# Tuning a nanobody against a bacterial cupin protein

The target is a bacterial protein containing a cupin domain, a compact barrel of β-strands. The site combines largely hydrophobic strand residues with more polar loops, and the binder is a nanobody (VHH).

Target sequence: MSFENKYEVTSFNADINEFKVQAIFNDSYSKEIQILMPKGSMMQEHSAPAPIIVQVLKGEIDFIIDNKANNLKEFDCIRVKANIAHSLIAKDNSIIRLSLFKNDTFSRVCSVKIKQ

Starting nanobody: QVQLVESGGGLVQAGGSLRLACIASGRTESIHTTAWFRQAPGKEREFVAAIDGIIEALYYGESVKGRFTISRDNAKNTVYLQMNRLKPEDTAVYFCAASRKYVVNVSNPEGFKFWGQGTQVTVSS

Folding the sequences together gives this model.
Amino acid sequence: MSFENKYEVTSFNADINEFKVQAIFNDSYSKEIQILMPKGSMMQEHSAPAPIIVQVLKGEIDFIIDNKANNLKEFDCIRVKANIAHSLIAKDNSIIRLSLFKNDTFSRVCSVKIKQ
Amino acid sequence: QVQLVESGGGLVQAGGSLRLACIASGRTESIHTTAWFRQAPGKEREFVAAIDGIIEALYYGESVKGRFTISRDNAKNTVYLQMNRLKPEDTAVYFCAASRKYVVNVSNPEGFKFWGQGTQVTVSS
């Protein structure tokens, strides 16, 4: 997708017919990803090499870290440090926004605030 | 339409390190997930590690967690496997594999349609 205009308007809303992963915005400092999870679907344990924010836009999931389920409902979000293993289980048909932060500057700012 | 070539294999003493590279060519923009598998003589193919290019997820097999690191260089269309603290049990042919789709079970070789020819890694005691 070309980002030649001053701005771009789009929606993360979609019908949830099957498991789907799609990048919605992808630029030099961040990546915004739509994940469609039908009820009962799961994402096996993995980690990201950069900090992430996961927000539930619709539905309900369990976000699992260290075998502890964090139940997230519509509007709930979770912020996860780089390299922390996690898995997801959809408790209902869910639309998930995943934000990936590519820039060391953002990571340093977040780390200073969290660690200070 | 996607070709994968492994490099960086060889002979190393136990405790040593090696870095494997998987260089992709052809329609590389269609690759969703890249994985490393290995096969020792007389054994089944074993999942080692994977990286998903869309969600940027990293996956590791239990036998290599903490010792191996997978990474990607998009500019070079290359996925690396950094192997540290190598053991004789890591001796195997290492294969690079890729899928154009999100792979639900990265441990299942059937989720990957494109395969390299493999590179030999031998770890001596």
């Amino acid at each position: 997708m070309s980002f030649e205009n001053k701005y771009e308007v789009t929606s993360f809303n979609a019908d949830i017919n099957e498991f789907k992963v799609q990048a919605i915005f992808n630029d030099s400092y961040s990546k915004e990803i739509q994940i469609l999870m039908p009820k009962g679907s799961m994402m096996q344990e993995h980690s990201a090499p950069a900090p992430i924010i996961v927000q539930v836009l619709k539905g309900e999931i369990d976000f699992i870290i260290d075998n502890k389920a964090n139940n997230l409902k519509e509007f709930d979000c979770i912020r996860v440090k780089a390299n922390i293993a996690h898995s997801l289980i959809a408790k209902d048909n869910s639309i998930i926004r995943l934000s990936l932060f590519k820039n060391d500057t953002f990571s340093r700012v977040c780390s200073v605030k969290i660690k200070q | 339409q996607v070709q994968l070539v492994e490099s960086g294999g060889g002979l190393v003493q136990a405790g040593g390190s090696l870095r494997l590279a998987c260089i992709a060519s052809g329609r590389t923009e269609s690759i969703h997930t890249t994985a490393w598998f290995r096969q020792a003589p007389g054994k089944e193919r074993e999942f080692v590690a994977a990286i998903d290019g869309i969600i940027e997820a990293l996956y590791y097999g239990e036998s290599v967690k903490g010792r191996f690191t997978i990474s990607r260089d998009n500019a070079k269309n290359t996925v690396y496997l950094q192997m540290n603290r190598l053991k004789p049990e890591d001796t195997a042919v290492y294969f690079c594999a890729a899928s154009r789709k999100y792979v639900v079970n990265v441990s299942n070789p059937e989720g990957f349609k494109f395969w390299g020819q493999g590179t030999q890694v031998t770890v001596s005691s």

Every structure and outcome here comes from computation rather than measurement. Numbering is sequential along each chain, not by an antibody scheme.

The starting nanobody relies mostly on CDR2. Its G53 and I54 make backbone hydrogen bonds to target K31, with which its E56 forms a salt bridge. Binder I54, I55, E56 and A57 rest against target V21, L98, L100 and H46, respectively, while binder L58 and Y59 follow the target loop from Q44 to P49. In CDR3, Y102 meets target F19 and M43, and V106 hydrogen-bonds to target Q44. Framework K65 pairs with target E45.

Each candidate adds mutations to the best nanobody so far, called the template.

## 1. E56->D and Y102->F

Together, E56->D and Y102->F seem to diminish predicted affinity sharply. No reliable pose emerges, so only the template's contacts can guide us. Aspartate shortens the side chain that reaches target K31 and L100, while phenylalanine removes the hydroxyl from the ring lying on target F19 and M43. Either change could be responsible, and neither is kept.

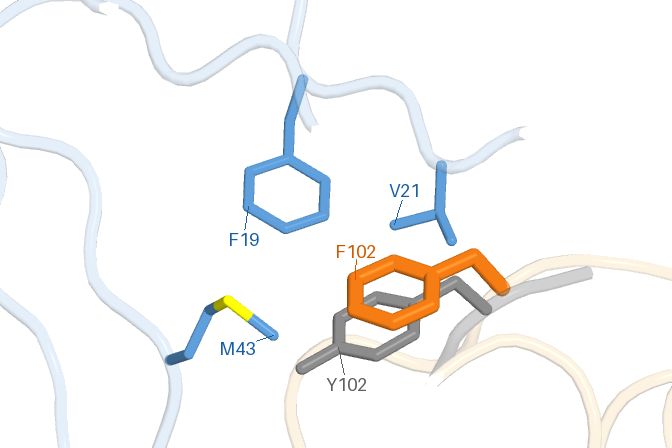
Y102->F overlaid on the template's pose near target F19, V21 and M43, with the old side chain gray, the new one orange and target residues blue. The close-ups each come from a single predicted structure, whose polar contacts are dashed; the description keeps to bonds found in a majority of the models.

## 2. L58->G and V106->A

The expected effect of L58->G with V106->A on affinity is strongly detrimental. In the template, L58 pairs its backbone with that of target S47 and leans on target P49, while V106 makes a backbone hydrogen bond to target Q44. Smaller residues could still form such bonds, but lost bulk and glycine's flexibility may leave the loops poorly positioned. The candidate cannot be placed with confidence, and the template stands.

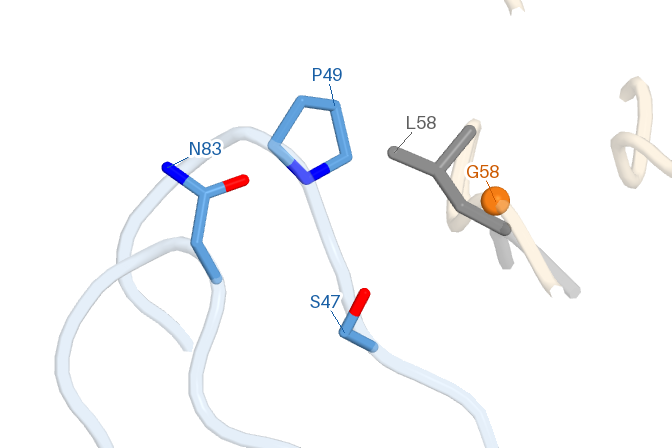
L58->G overlaid on the template's pose beside target S47, P49 and N83.

## 3. L58->G and Y59->V

For L58->G with Y59->V, the computed call is much worse. Besides removing the leucine next to target P49, this pair trades the broad ring on target Q44 and H46 for a short, branched side chain. No dependable pose results, plausibly because adjacent CDR2 positions lose their packing together. Both L58->G candidates fare badly, though neither isolates that mutation. The template is unchanged.

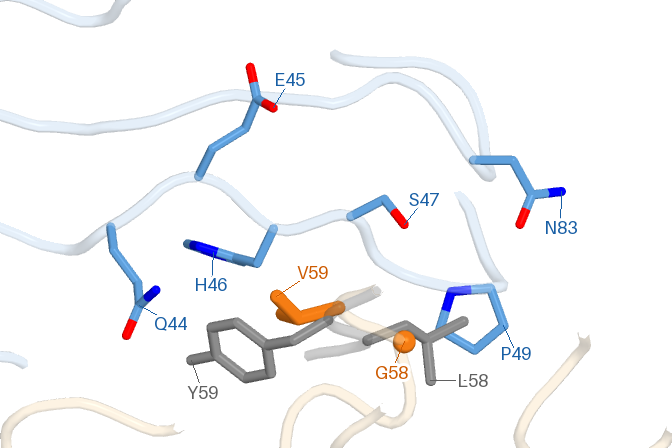
L58->G and Y59->V overlaid on the template's pose along target Q44, H46, S47 and P49.

## 4. V104->Q

Next comes V104->Q, which is predicted to enhance binding. The valine in CDR3 only grazes target Q44, whereas the glutamine engages it through a backbone hydrogen bond. As the sole mutation, it earns the credit, perhaps because a longer residue without valine's β-branch lets the loop settle against the target. This candidate becomes the template.

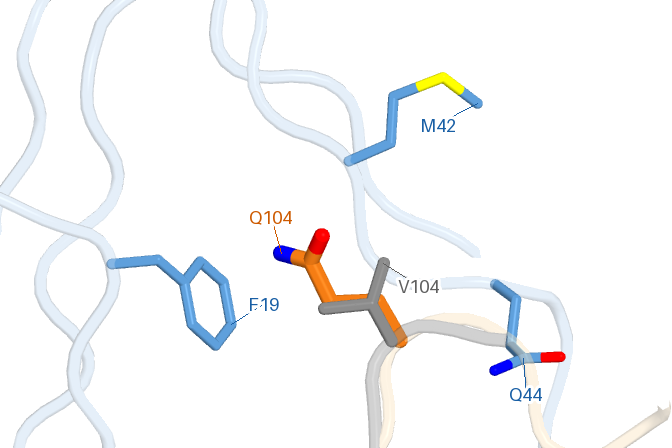
V104->Q near target F19, M42 and Q44.

## 5. E56->D and A57->G

Swapping in E56->D and A57->G is expected to leave the nanobody about as good a binder. D56 retains the salt bridge to target K31 and the contact with L100, and adds target P49. G57 gives up alanine's packing against target H46, which binder I55 now contacts, and binder Y102 loses target M43. Gains and losses may cancel, and the template stays as it is.

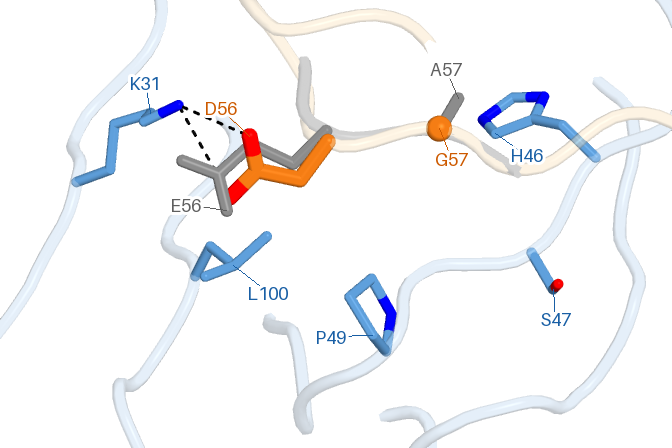
E56->D and A57->G among target K31, H46, S47, P49 and L100.

## 6. D52->A and E56->D

D52->A with E56->D seems to diminish modelled affinity greatly, and the pair is dropped. There is no trustworthy pose to inspect. Binder D52 has no stable target contact in the template, but it may help shape CDR2. Alternatively, the shorter D56 may reach target K31 well only alongside G57, as in candidate 5. These results cannot separate the two explanations.

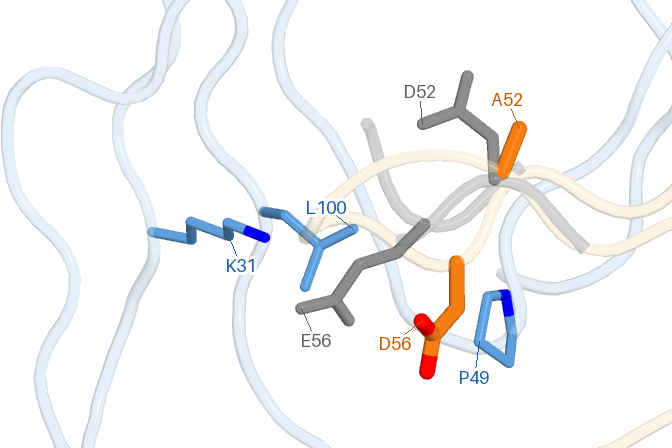
D52->A and E56->D overlaid on the template's pose with target K31, P49 and L100.

## 7. L58->I and N105->R

The predicted call on L58->I with N105->R is worse. I58 keeps the backbone bond to target S47 and the contact with P49, and R105 in CDR3 only brushes target Q44, as the asparagine does. The contacts therefore do not explain the decline. Isoleucine's branching or arginine's positive charge could matter, and neither is carried forward.

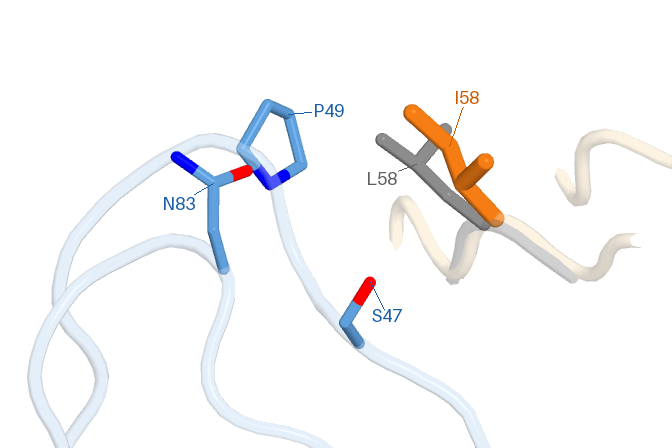
L58->I beside target S47, P49 and N83.

## 8. A57->G and Q104->F

The computed effect of A57->G with Q104->F on affinity is beneficial. F104 exchanges the hydrogen bond to target Q44 for packing against target F19, a natural partner for an aromatic ring. G57 barely reaches target H46 and S47, while binder I55 gains contacts with target M43 and H46.

The I55 contact with H46 appears in both G57 candidates, suggesting that removing the methyl group makes room. Neither mutation is tested alone, and both enter the template.

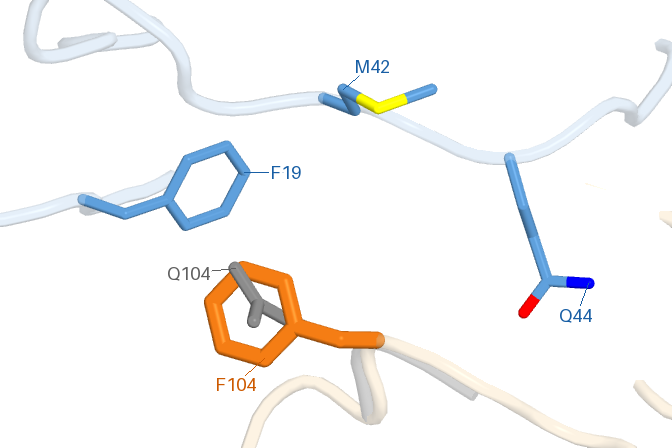
Q104->F near target F19, M42 and Q44.

## 9. Y102->F

For Y102->F alone, the modelled call is worse. Both rings lie against target F19, V21 and M43, so the contacts offer no explanation. The only chemical difference is the hydroxyl, which may suit a partly exposed position or help support CDR3. The template keeps Y102.

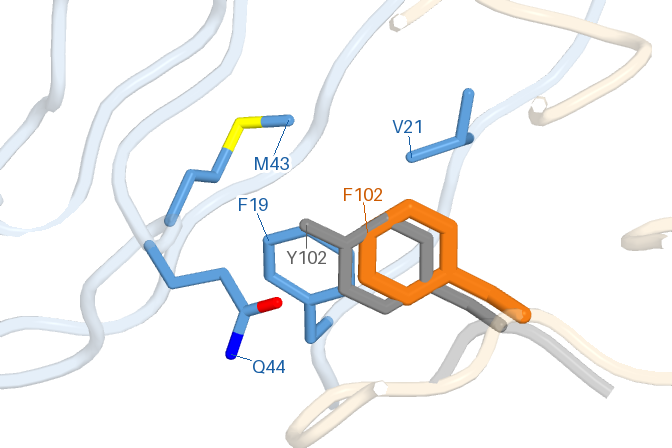
Y102->F beside target F19, V21, M43 and Q44.

## 10. I54->L and E56->L

Turning to I54->L with E56->L, the prediction is reduced binding. L56 touches target P49 and L100 but cannot form the salt bridge to K31. L54 keeps its backbone bond to that lysine and its contact with target V21, but loses Q22. Binder I55 trades target V21 and M43 for I33, and binder Y102 also loses M43. The missing charge pair is a plausible cause, though the altered packing may contribute. Both mutations are discarded.

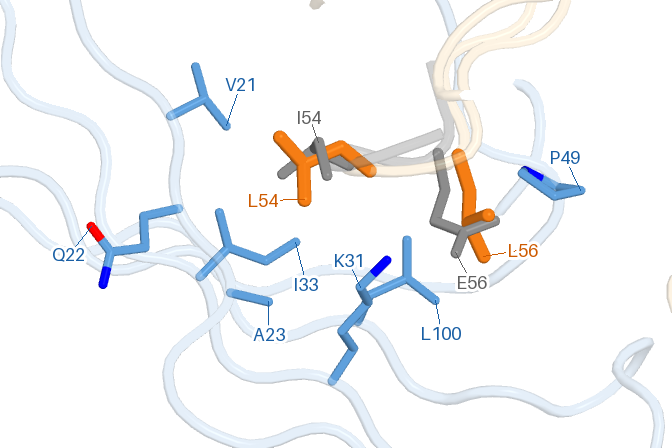
I54->L and E56->L among target V21, Q22, K31, I33, P49 and L100.

## 11. L58->I and Y59->S

Swapping in L58->I and Y59->S is predicted to make a far weaker binder. The candidate has no convincing pose. Serine is probably too small to replace tyrosine's cover over target Q44 and H46, and isoleucine changes the shape presented to target S47 and P49. Since candidate 7 holds its pose with I58, suspicion falls more on S59, although the backgrounds differ. The template stands.

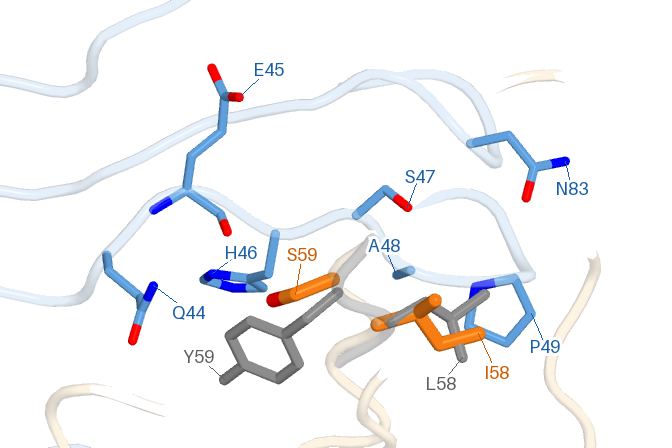
L58->I and Y59->S overlaid on the template's pose along target Q44, H46, S47 and P49.

## 12. L58->I and F104->I

L58->I with F104->I seems to diminish computed affinity. I58 retains its backbone bond to target S47 and its contact with P49, but no longer packs against S47. I104 still meets target F19, now without an aromatic ring. Binder I55 loses target V21, and binder E56 loses its packing against target K31. Hydrophobicity alone appears insufficient at one or both positions, so L58 and F104 remain.

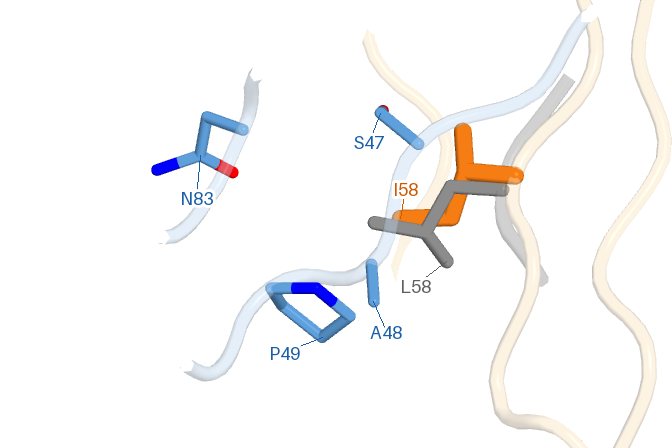
L58->I beside target S47, A48, P49 and N83.

## 13. G57->N and Y59->F

The predicted effect of G57->N with Y59->F on affinity is severely detrimental. With no reliable pose, the cause is uncertain. Asparagine may crowd the space beside target H46 and S47, where glycine and alanine both fit. Phenylalanine preserves the ring that lies on target Q44 and H46 but lacks a potentially useful hydroxyl. Neither is adopted.

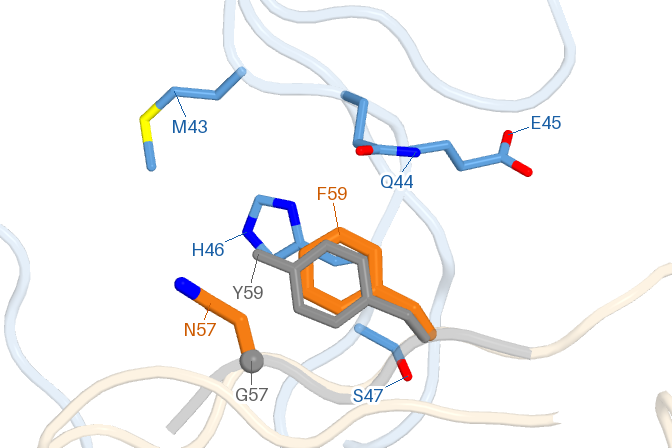
G57->N and Y59->F overlaid on the template's pose along target Q44, E45, H46 and S47.

## 14. I54->L and S107->D

For I54->L with S107->D, the computed call is much worse. As in candidate 10, L54 keeps target V21 and K31 but loses Q22. D107 in CDR3 skims target Q44, where serine has no steady contact. Packing also disappears between binder I55 and target V21, binder E56 and target K31, and binder Y102 and target M43. These scattered losses suggest a loosened interface, which either mutation could cause. The template is retained.

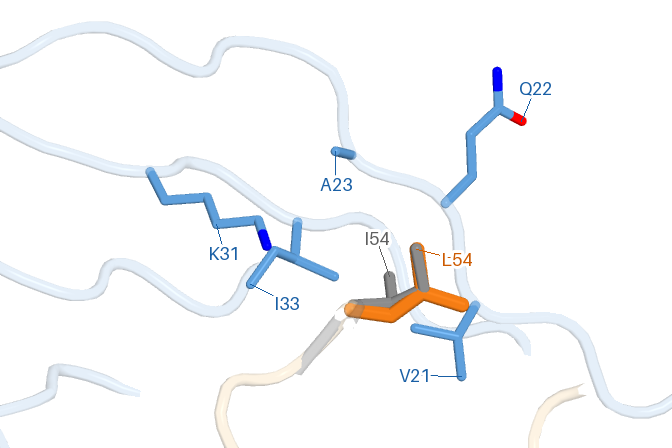
I54->L among target V21, Q22, A23, K31 and I33.

## 15. K101->E and N108->D

Looking at K101->E with N108->D, the prediction is enhanced binding. Neither CDR3 position makes a steady target contact before or after, and the one gain is elsewhere, between H32 in CDR1 and target V21. Direct contacts thus explain little. The more negative charge may improve longer-range electrostatics or shift the loops, but neither mutation can be credited alone. Both join the template.

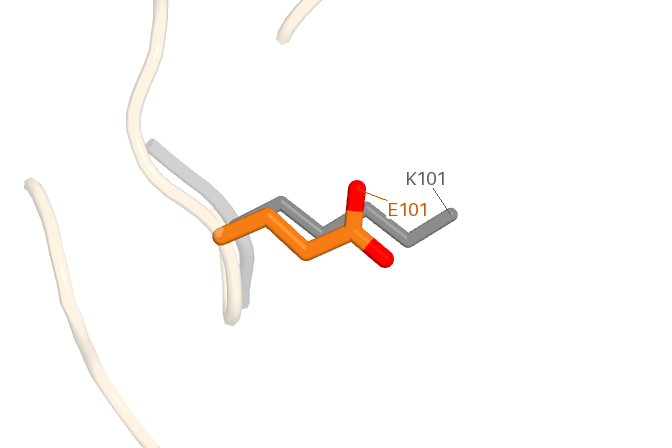
K101->E, with no target residue close enough to be drawn.

## The resulting nanobody

Candidate 15 is the best design overall, and its predicted binding is far better than the starting nanobody's. It carries A57->G, K101->E, V104->F (by way of glutamine) and N108->D, and its interface is modelled with confidence.

Final sequence: QVQLVESGGGLVQAGGSLRLACIASGRTESIHTTAWFRQAPGKEREFVAAIDGIIEGLYYGESVKGRFTISRDNAKNTVYLQMNRLKPEDTAVYFCAASREYVFNVSDPEGFKFWGQGTQVTVSS

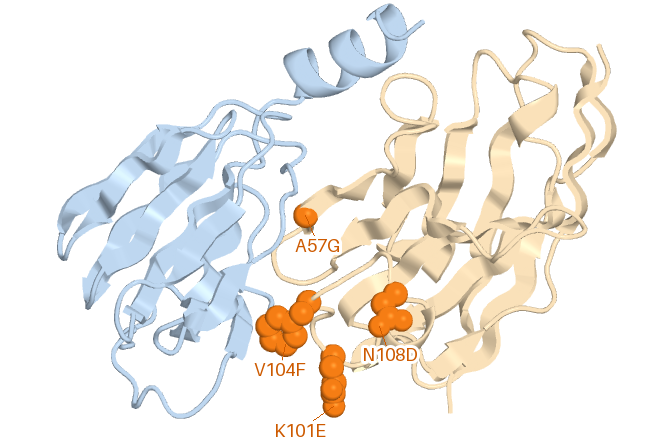
The whole final complex, with the target pale blue, the binder pale orange and side chains that differ from the start as orange spheres.

## What the target wants from a binder

The predictions favor a CDR2 that surrounds target K31 with backbone hydrogen bonds from G53 and I54 and an acidic side chain at position 56. Binder I54 covers target V21 and Q22, while I55 lies against target V21, M43, H46 and L98. Along the neighboring target loop, the preferred binder residues are a very small one at 57, leucine at 58 for target S47 and P49, and tyrosine at 59 for target Q44 through H46.

In CDR3, they favor two aromatic rings, Y102 and F104, against target F19, with backbone hydrogen bonds from N105 and V106 to target Q44. Acidic residues at binder positions 101 and 108 are favored as a pair, but negative charge is no general recipe, since the candidate with D107 fares poorly.

The clearest change to avoid is Y102->F, which is unfavorable on its own. Paired mutations also argue, less directly, against shrinking binder L58 or Y59, putting asparagine at 57, removing the acids at 52 or 56, and treating leucine and isoleucine as interchangeable at 54 and 58.